Substitutions in a minibinder against a Streptobacillus moniliformis DUF4116 domain-containing protein

Target sequence: MENIKITDKNKAMELLTKGFNNEVVLNGMPQVTDFSEELLADKEVAIALIKQYHHNYEFISEDLKKDKEIGRIYLDIEPRDFQNLHPELRDDFELSKMAVDKWIINLSFVSDRLKDNDEFMRPIIEKDDFRLRYASKRLQEQISKEKEENIGWNVKKDKQQELER

Starting binder, 86 residues: GFEEVKKRFEELNEEVIKELDELIAADDVNFDKFEENFSRRFAEFLAENPGVTRAQVDELMNLYDKTMLELYPKYRAYERRKHLRQ

Structure prediction before any mutation:
Amino acid sequence: MENIKITDKNKAMELLTKGFNNEVVLNGMPQVTDFSEELLADKEVAIALIKQYHHNYEFISEDLKKDKEIGRIYLDIEPRDFQNLHPELRDDFELSKMAVDKWIINLSFVSDRLKDNDEFMRPIIEKDDFRLRYASKRLQEQISKEKEENIGWNVKKDKQQELER
Amino acid sequence: GFEEVKKRFEELNEEVIKELDELIAADDVNFDKFEENFSRRFAEFLAENPGVTRAQVDELMNLYDKTMLELYPKYRAYERRKHLRQ
């Protein structure tokens, strides 16, 4: 007899959210692989599965892996697993900022687009200059040039004041 | 010079990796505290070597980050095995 999958949404939600009921007591908590593909594509079911164990994210539908609310819930549970989120979520400004704020190591997994984004990267670098190395080559070169120009400007300003005396 | 400082930091990193392995074997891992302690030891290491240049600090930071990227998968694998035993 083949494996019988859980296909009814009301049943799935009862198993995932009600805690100890007769079926869970007798049979244990259902595994993510016990759910039909249709239920793994249902957002409410997917959220319940992720709240049960966030690595269940691996098994939800591809469309739901791109869902920003699911990404936020995932990161609220374990921000250090940001690298496992779908690339589209790692390209999202808000989620990526949230992840980096919670664990700076996540900066290496932020999208290349955000690593080249002034609004995203400059506040991080301003707070901690050592994080410049995570930025795109373009942004690293631009910020380095700006620092050289600021030094040059200060030297010119000091020479101007000296001459006016 | 800096090659000696870098070697000593690499030795610190190897010690930290060994410490995580010992905590895993003892089933006594609090990774948040472990990371805090490693971050503190890095800050102390920098304070003990004030002659390093900014570029040299960046290189040590790369080694720190690389070590963290080695440590976290070890912790995650342990946590996943512990979850499967429940």

The site on the target combined exposed hydrophobic side chains (Tyr53, Trp103, Ile105, Phe109 and Phe130) with charged ones, including Glu58, Glu78, Arg80, Asp81, Arg131 and Arg133. The starting binder laid its third helix across this surface, while its second helix met target Arg80 and Trp103. All structures and outcomes described here were computed, and none was tested experimentally. Each mutant was made from the best design available at the time, called the template, and compared with it.

1. When Leu69Tyr was applied to the binder, predicted binding fell sharply. Leu69, on the third helix, had rested against target Ile105 and Phe109, whereas the mutant could not be placed on the target with confidence. Tyrosine is longer and more rigid than leucine and carries a polar hydroxyl, so it probably fitted this hydrophobic patch poorly. The starting design remained the template.

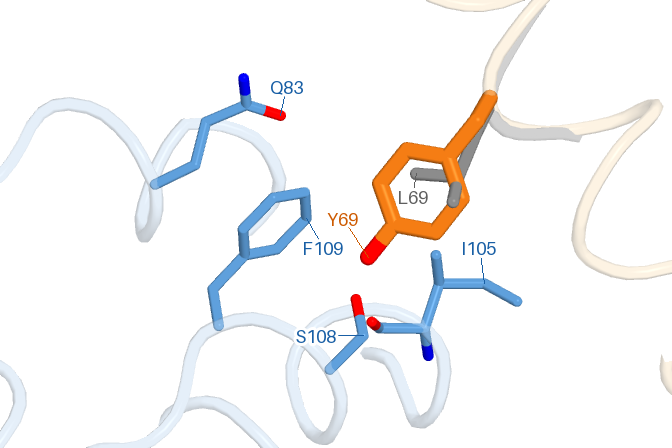
Leu69Tyr is overlaid on the template complex near target Ile105 and Phe109, with the old side chain in gray, the new one in orange and target residues in blue. The close-ups each come from a single predicted structure, whose polar contacts are dashed; the description keeps to bonds found in a majority of the models.

2. The predicted affinity conferred by Phe31Gln + His83Phe trailed that of the template. Binder Phe31, on the second helix, had lain against target Arg80, and binder His83, near the end of the third helix, against target Tyr53. No reliable complex emerged for the mutant. Glutamine removed a ring that can stack on arginine, and phenylalanine removed the polar nitrogens of histidine; either change could have been responsible.

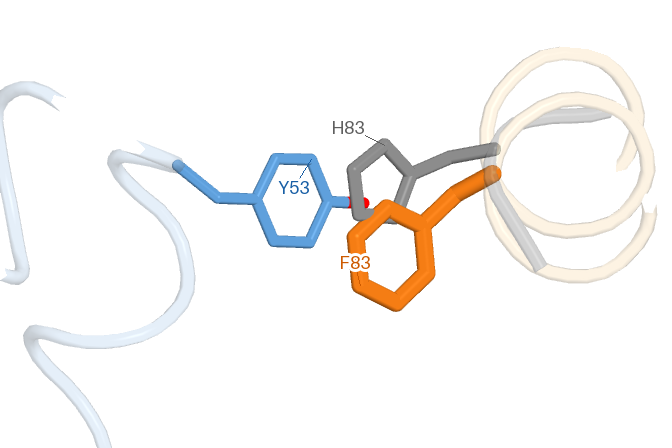
His83Phe is overlaid on the template complex beside target Tyr53.

3. With His83Arg engineered into the binder, the target was predicted to find it a looser partner. The contact between His83 and target Tyr53 gave way to an uncertain binding arrangement. Because this substitution stood alone, it suggested that the compact imidazole ring suited the position better than a long, flexible, charged side chain.

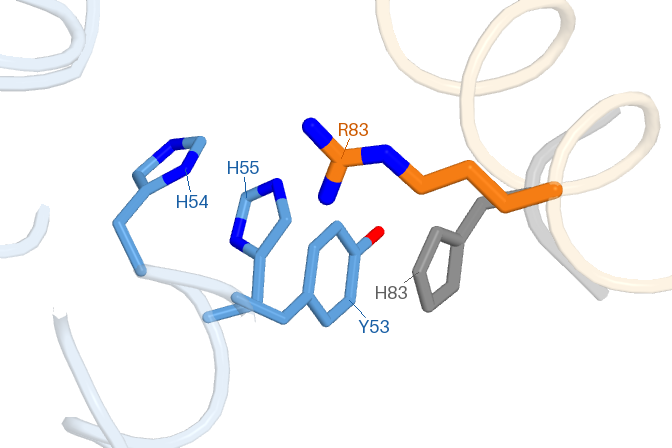
His83Arg is overlaid on the template complex near target Tyr53, His54 and His55.

4. When Tyr72Arg + Arg76Ile was introduced into the template, modelled binding declined steeply. Binder Tyr72 had sat among target Arg80, Asp81 and Trp103 and hydrogen-bonded to Asp81. One helical turn away, binder Arg76 had touched target His55 and formed salt bridges with Glu78 and Asp81. The mutant had no dependable placement. Isoleucine cannot pair with carboxylates, and arginine at position 72 would bring positive charge near target Arg80, but these effects could not be separated.

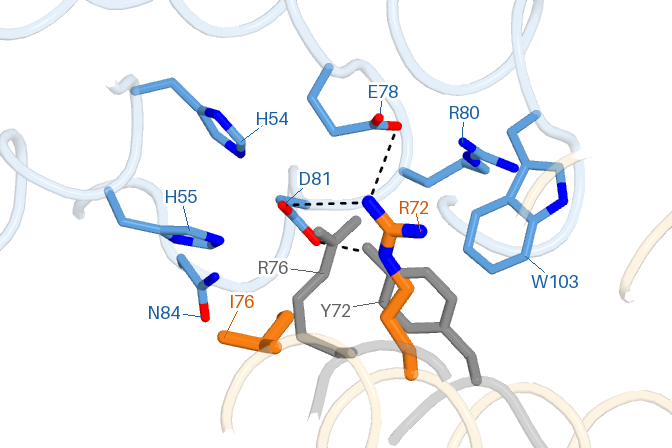
Tyr72Arg + Arg76Ile is shown with target His55, Glu78, Arg80, Asp81 and Trp103.

5. Applying Glu79Tyr + His83Leu made predicted binding drop considerably. Both binder positions faced target Tyr53, which Glu79 had only grazed and His83 had contacted more fully. The model found no convincing arrangement for the mutant. Added bulk at position 79 or loss of the imidazole at position 83 may have disturbed this end of the interface, although the contacts did not explain why the decline was so large.

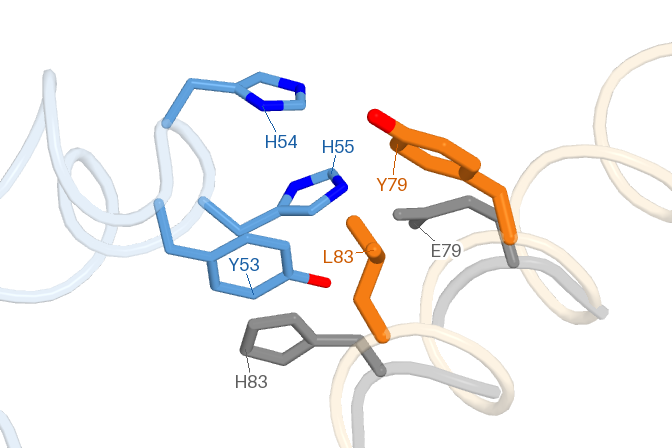
Glu79Tyr + His83Leu is overlaid on the template complex near target Tyr53, His54 and His55.

6. The computed affinity conferred by Asn62Tyr + Tyr72Ser fell far short of the template's. Binder Asn62 had leaned on target Arg133 and hydrogen-bonded to it, and the mutant's position on the target was unresolved. Serine keeps a hydroxyl but is probably too short to reach target Asp81 or to replace the ring of Tyr72 against Trp103. Crowding by the new tyrosine at position 62 may also have contributed.

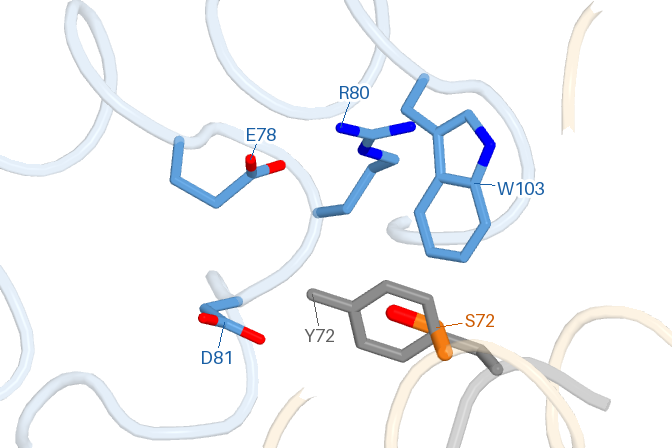
Tyr72Ser is shown with target Glu78, Arg80, Asp81 and Trp103.

7. Once Asp65His + Arg76Trp was built in, the target was expected to find the binder a much looser partner. Binder Asp65, midway along the third helix, had formed salt bridges with target Arg131 and Arg133, hydrogen-bonded to Tyr134 and touched Ile105. The mutant could not be positioned reliably. Its substitutions removed both the negative charge facing those arginines and the positive charge facing target Glu78 and Asp81, which plausibly accounted for the loss.

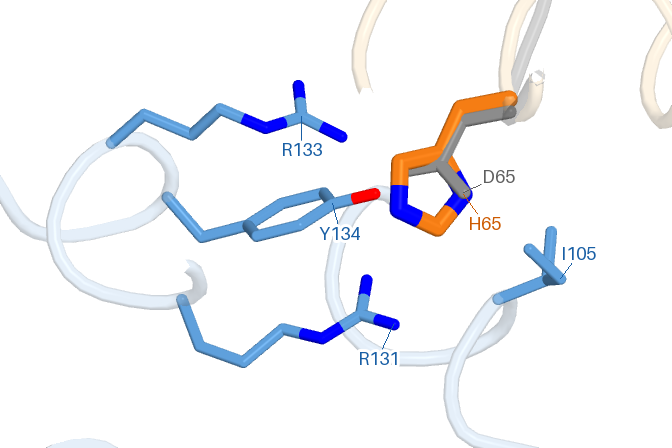
Asp65His is overlaid on the template complex among target Ile105, Arg131, Arg133 and Tyr134.

8. On introduction of Asp65Leu + Arg76Tyr, predicted binding declined greatly. Again, no trustworthy complex was obtained. Leucine might have suited nearby target Ile105, and tyrosine can donate a hydrogen bond, but neither can form the salt bridges of the original residues. Together with the preceding mutant, this suggested that at least one of these binder charges was important, without showing which.

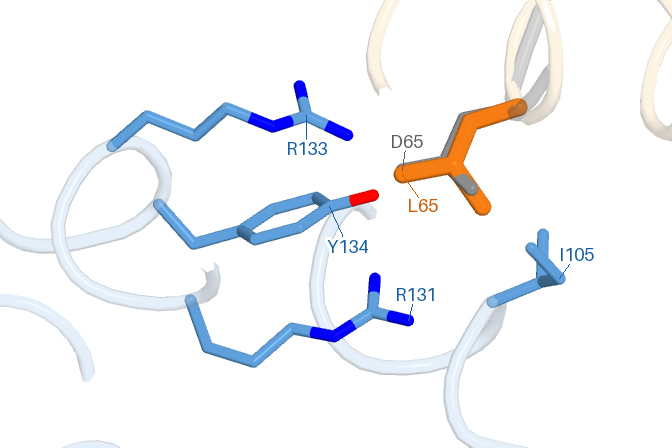
Asp65Leu is overlaid on the template complex among target Ile105, Arg131, Arg133 and Tyr134.

9. When Glu35Arg + Tyr72Phe was applied, computed binding went down markedly. Binder Glu35, on the second helix, had paired with target Arg80 and had both touched and hydrogen-bonded to Trp103. The mutant's binding mode was uncertain. Reversing the charge would set arginine against arginine, while phenylalanine lacks the hydroxyl with which Tyr72 could bond to target Asp81. The value of that hydroxyl alone therefore remained unknown.

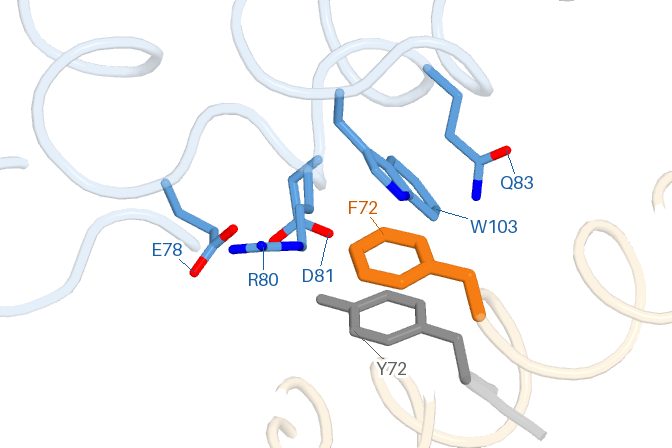
Tyr72Phe is shown with target Arg80, Asp81 and Trp103.

10. The predicted affinity conferred by Arg54Tyr + Leu69Phe lagged far behind that of the template. Binder Arg54, early in the third helix, had formed a salt bridge with target Asp129, which tyrosine cannot reproduce. The mutant yielded no credible complex. The result was consistent with mutant 1, in which another aromatic ring replaced Leu69 beside target Ile105 and Phe109, though here the missing charge offered a second explanation.

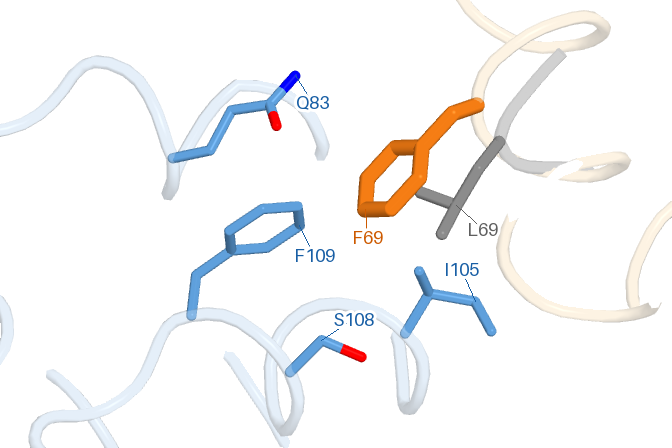
Leu69Phe is shown with target Gln83, Ile105, Ser108 and Phe109.

11. With Met68Tyr engineered in, the target was predicted to find the binder a far looser partner. Binder Met68 had nestled against target Ile105, and no well-defined arrangement remained after its replacement. Methionine can bend to follow a hydrophobic surface, whereas the broad, rigid tyrosine ring probably could not. The starting design was still the template.

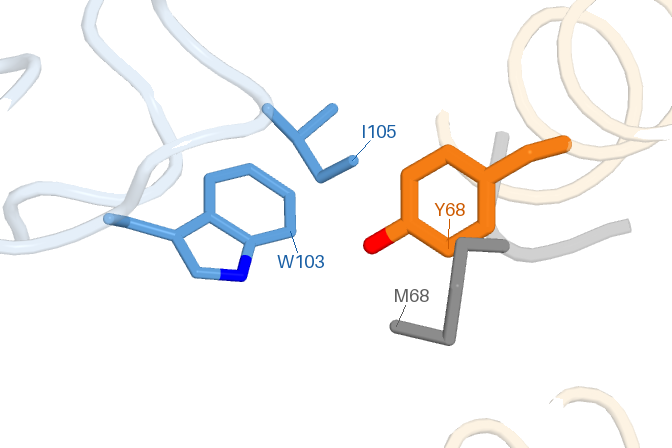
Met68Tyr is shown with target Trp103 and Ile105.

12. When Arg80Tyr was introduced into the template, predicted binding improved greatly. Binder Arg80, late in the third helix, had formed a salt bridge with target Glu58; the tyrosine instead lay against target Tyr53 and His55. Binder Arg76 took up a salt bridge with Glu58, and binder Glu79 now touched and hydrogen-bonded to Tyr53. The gain probably came from ring-to-ring packing, with a neighbouring arginine making up for the lost charge pair. This mutant became the template.

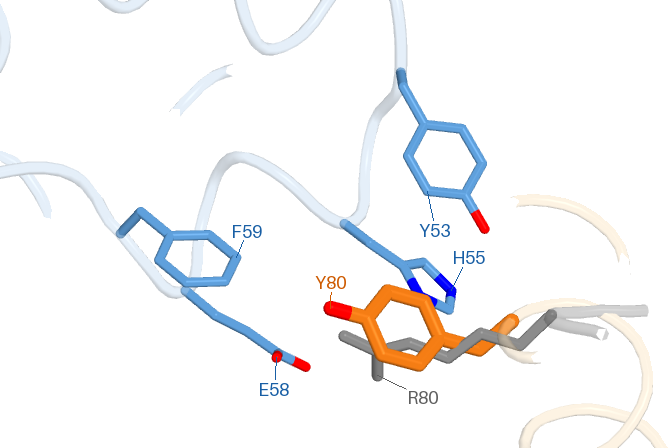
Arg80Tyr is shown with target Tyr53, His55, Glu58 and Phe59.

13. Applying Gln56Glu + Asp58Ile made modelled binding go up. Binder position 56 made no persistent contact with the target before or after. Binder Asp58 had touched target Phe130, and isoleucine reached both Phe130 and Arg133. Elsewhere, binder Val57 regained contact with Phe130 and Asp65 its salt bridge with Arg133, both seen in the starting design, while Met68 lost a contact with target Trp103. A hydrocarbon side chain probably suited the Phe130 ring better than a carboxylate, although isoleucine was not tested alone. Both substitutions were carried forward.

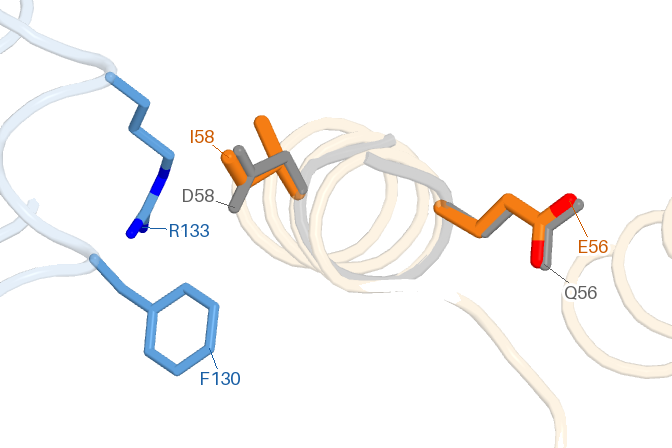
Gln56Glu + Asp58Ile is shown near target Phe130 and Arg133, with the previous binder overlaid on the new complex.

14. The predicted affinity conferred by Met61Phe + Asn62Ser exceeded that of the template. Binder Met61 had lain against target Phe130 and Arg133, whereas phenylalanine lay against Phe130 and Arg131. Binder Asn62 by then only brushed Arg133, as did the serine. Binder Asp65 gained packing against target Tyr134 but lost its salt bridge with Arg133, and binder Arg54 lost a contact with Phe130. An aromatic ring beside phenylalanine and arginine was a plausible source of the gain, but a contribution from serine could not be excluded. Both substitutions entered the template.

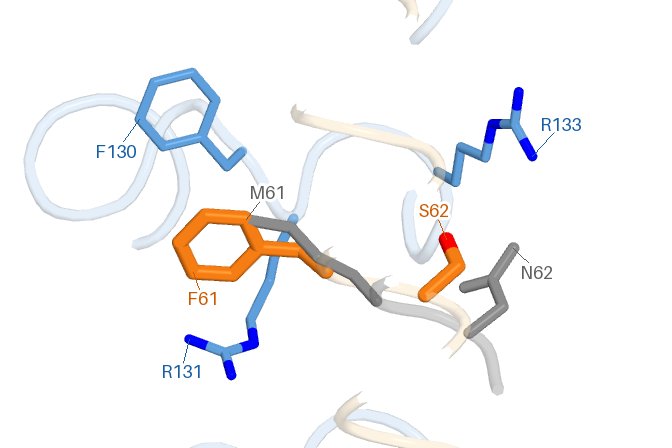
Met61Phe + Asn62Ser is shown with target Phe130, Arg131 and Arg133.

15. With Asp32Glu + Leu84Met built in, the target was expected to find the binder an essentially unchanged partner. Binder Asp32 had formed a salt bridge with target Arg80, which the longer glutamate only skimmed. Leucine and methionine at binder position 84 were both marginal to target Gln31, and binder Asp65 added packing against target Arg131. The salt bridge may have mattered little, or its loss may have been offset. Neither substitution was kept.

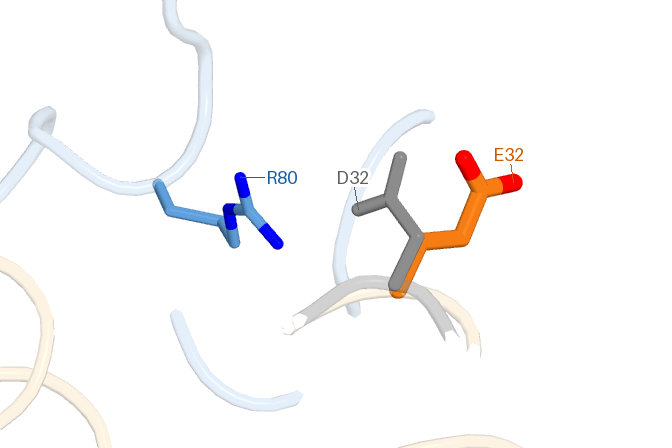
Asp32Glu is shown with target Arg80.

The best design overall was mutant 14, which carried Gln56Glu + Asp58Ile + Met61Phe + Asn62Ser + Arg80Tyr. It was predicted to bind far better than the starting design, and its interface was modelled with confidence.

Final binder: GFEEVKKRFEELNEEVIKELDELIAADDVNFDKFEENFSRRFAEFLAENPGVTRAEVIELFSLYDKTMLELYPKYRAYEYRKHLRQ

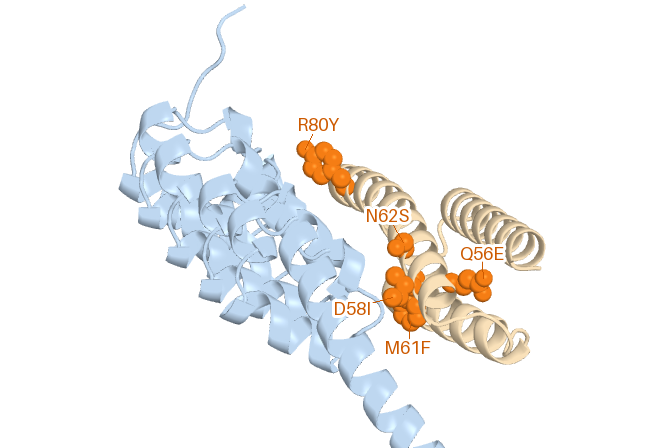
The whole final complex is shown with the target in pale blue, the binder in pale orange and side chains that differ from the start as orange spheres.

For this target, the predictions favored a long helix with hydrophobic packing near both ends and matched charges between them. The clearest preference was for tyrosine at binder position 80, against target Tyr53 and His55, with Glu79 and His83 also meeting Tyr53. At the other end, designs with Ile58 and Phe61 joining Val57 around target Phe130 were favored, although each arrived with a second substitution. In the middle, the aliphatic side chains of Met68 and Leu69 suited target Ile105, with Leu69 also reaching Phe109.

The favored designs also kept binder Asp65 facing target Arg131 and Tyr134, Tyr72 and Arg76 facing target Asp81, Arg54 facing target Asp129, and Phe31, Asp32 and Glu35 facing target Arg80. These positions were changed only in pairs, so their individual importance was less certain, and binder Arg54 also ended up near the like charge of target Lys147. The predictions argued against aromatic rings at binder positions 68 and 69, arginine at 83, and combinations that removed Tyr72 or neutralized or reversed the charges at 35, 65 and 76.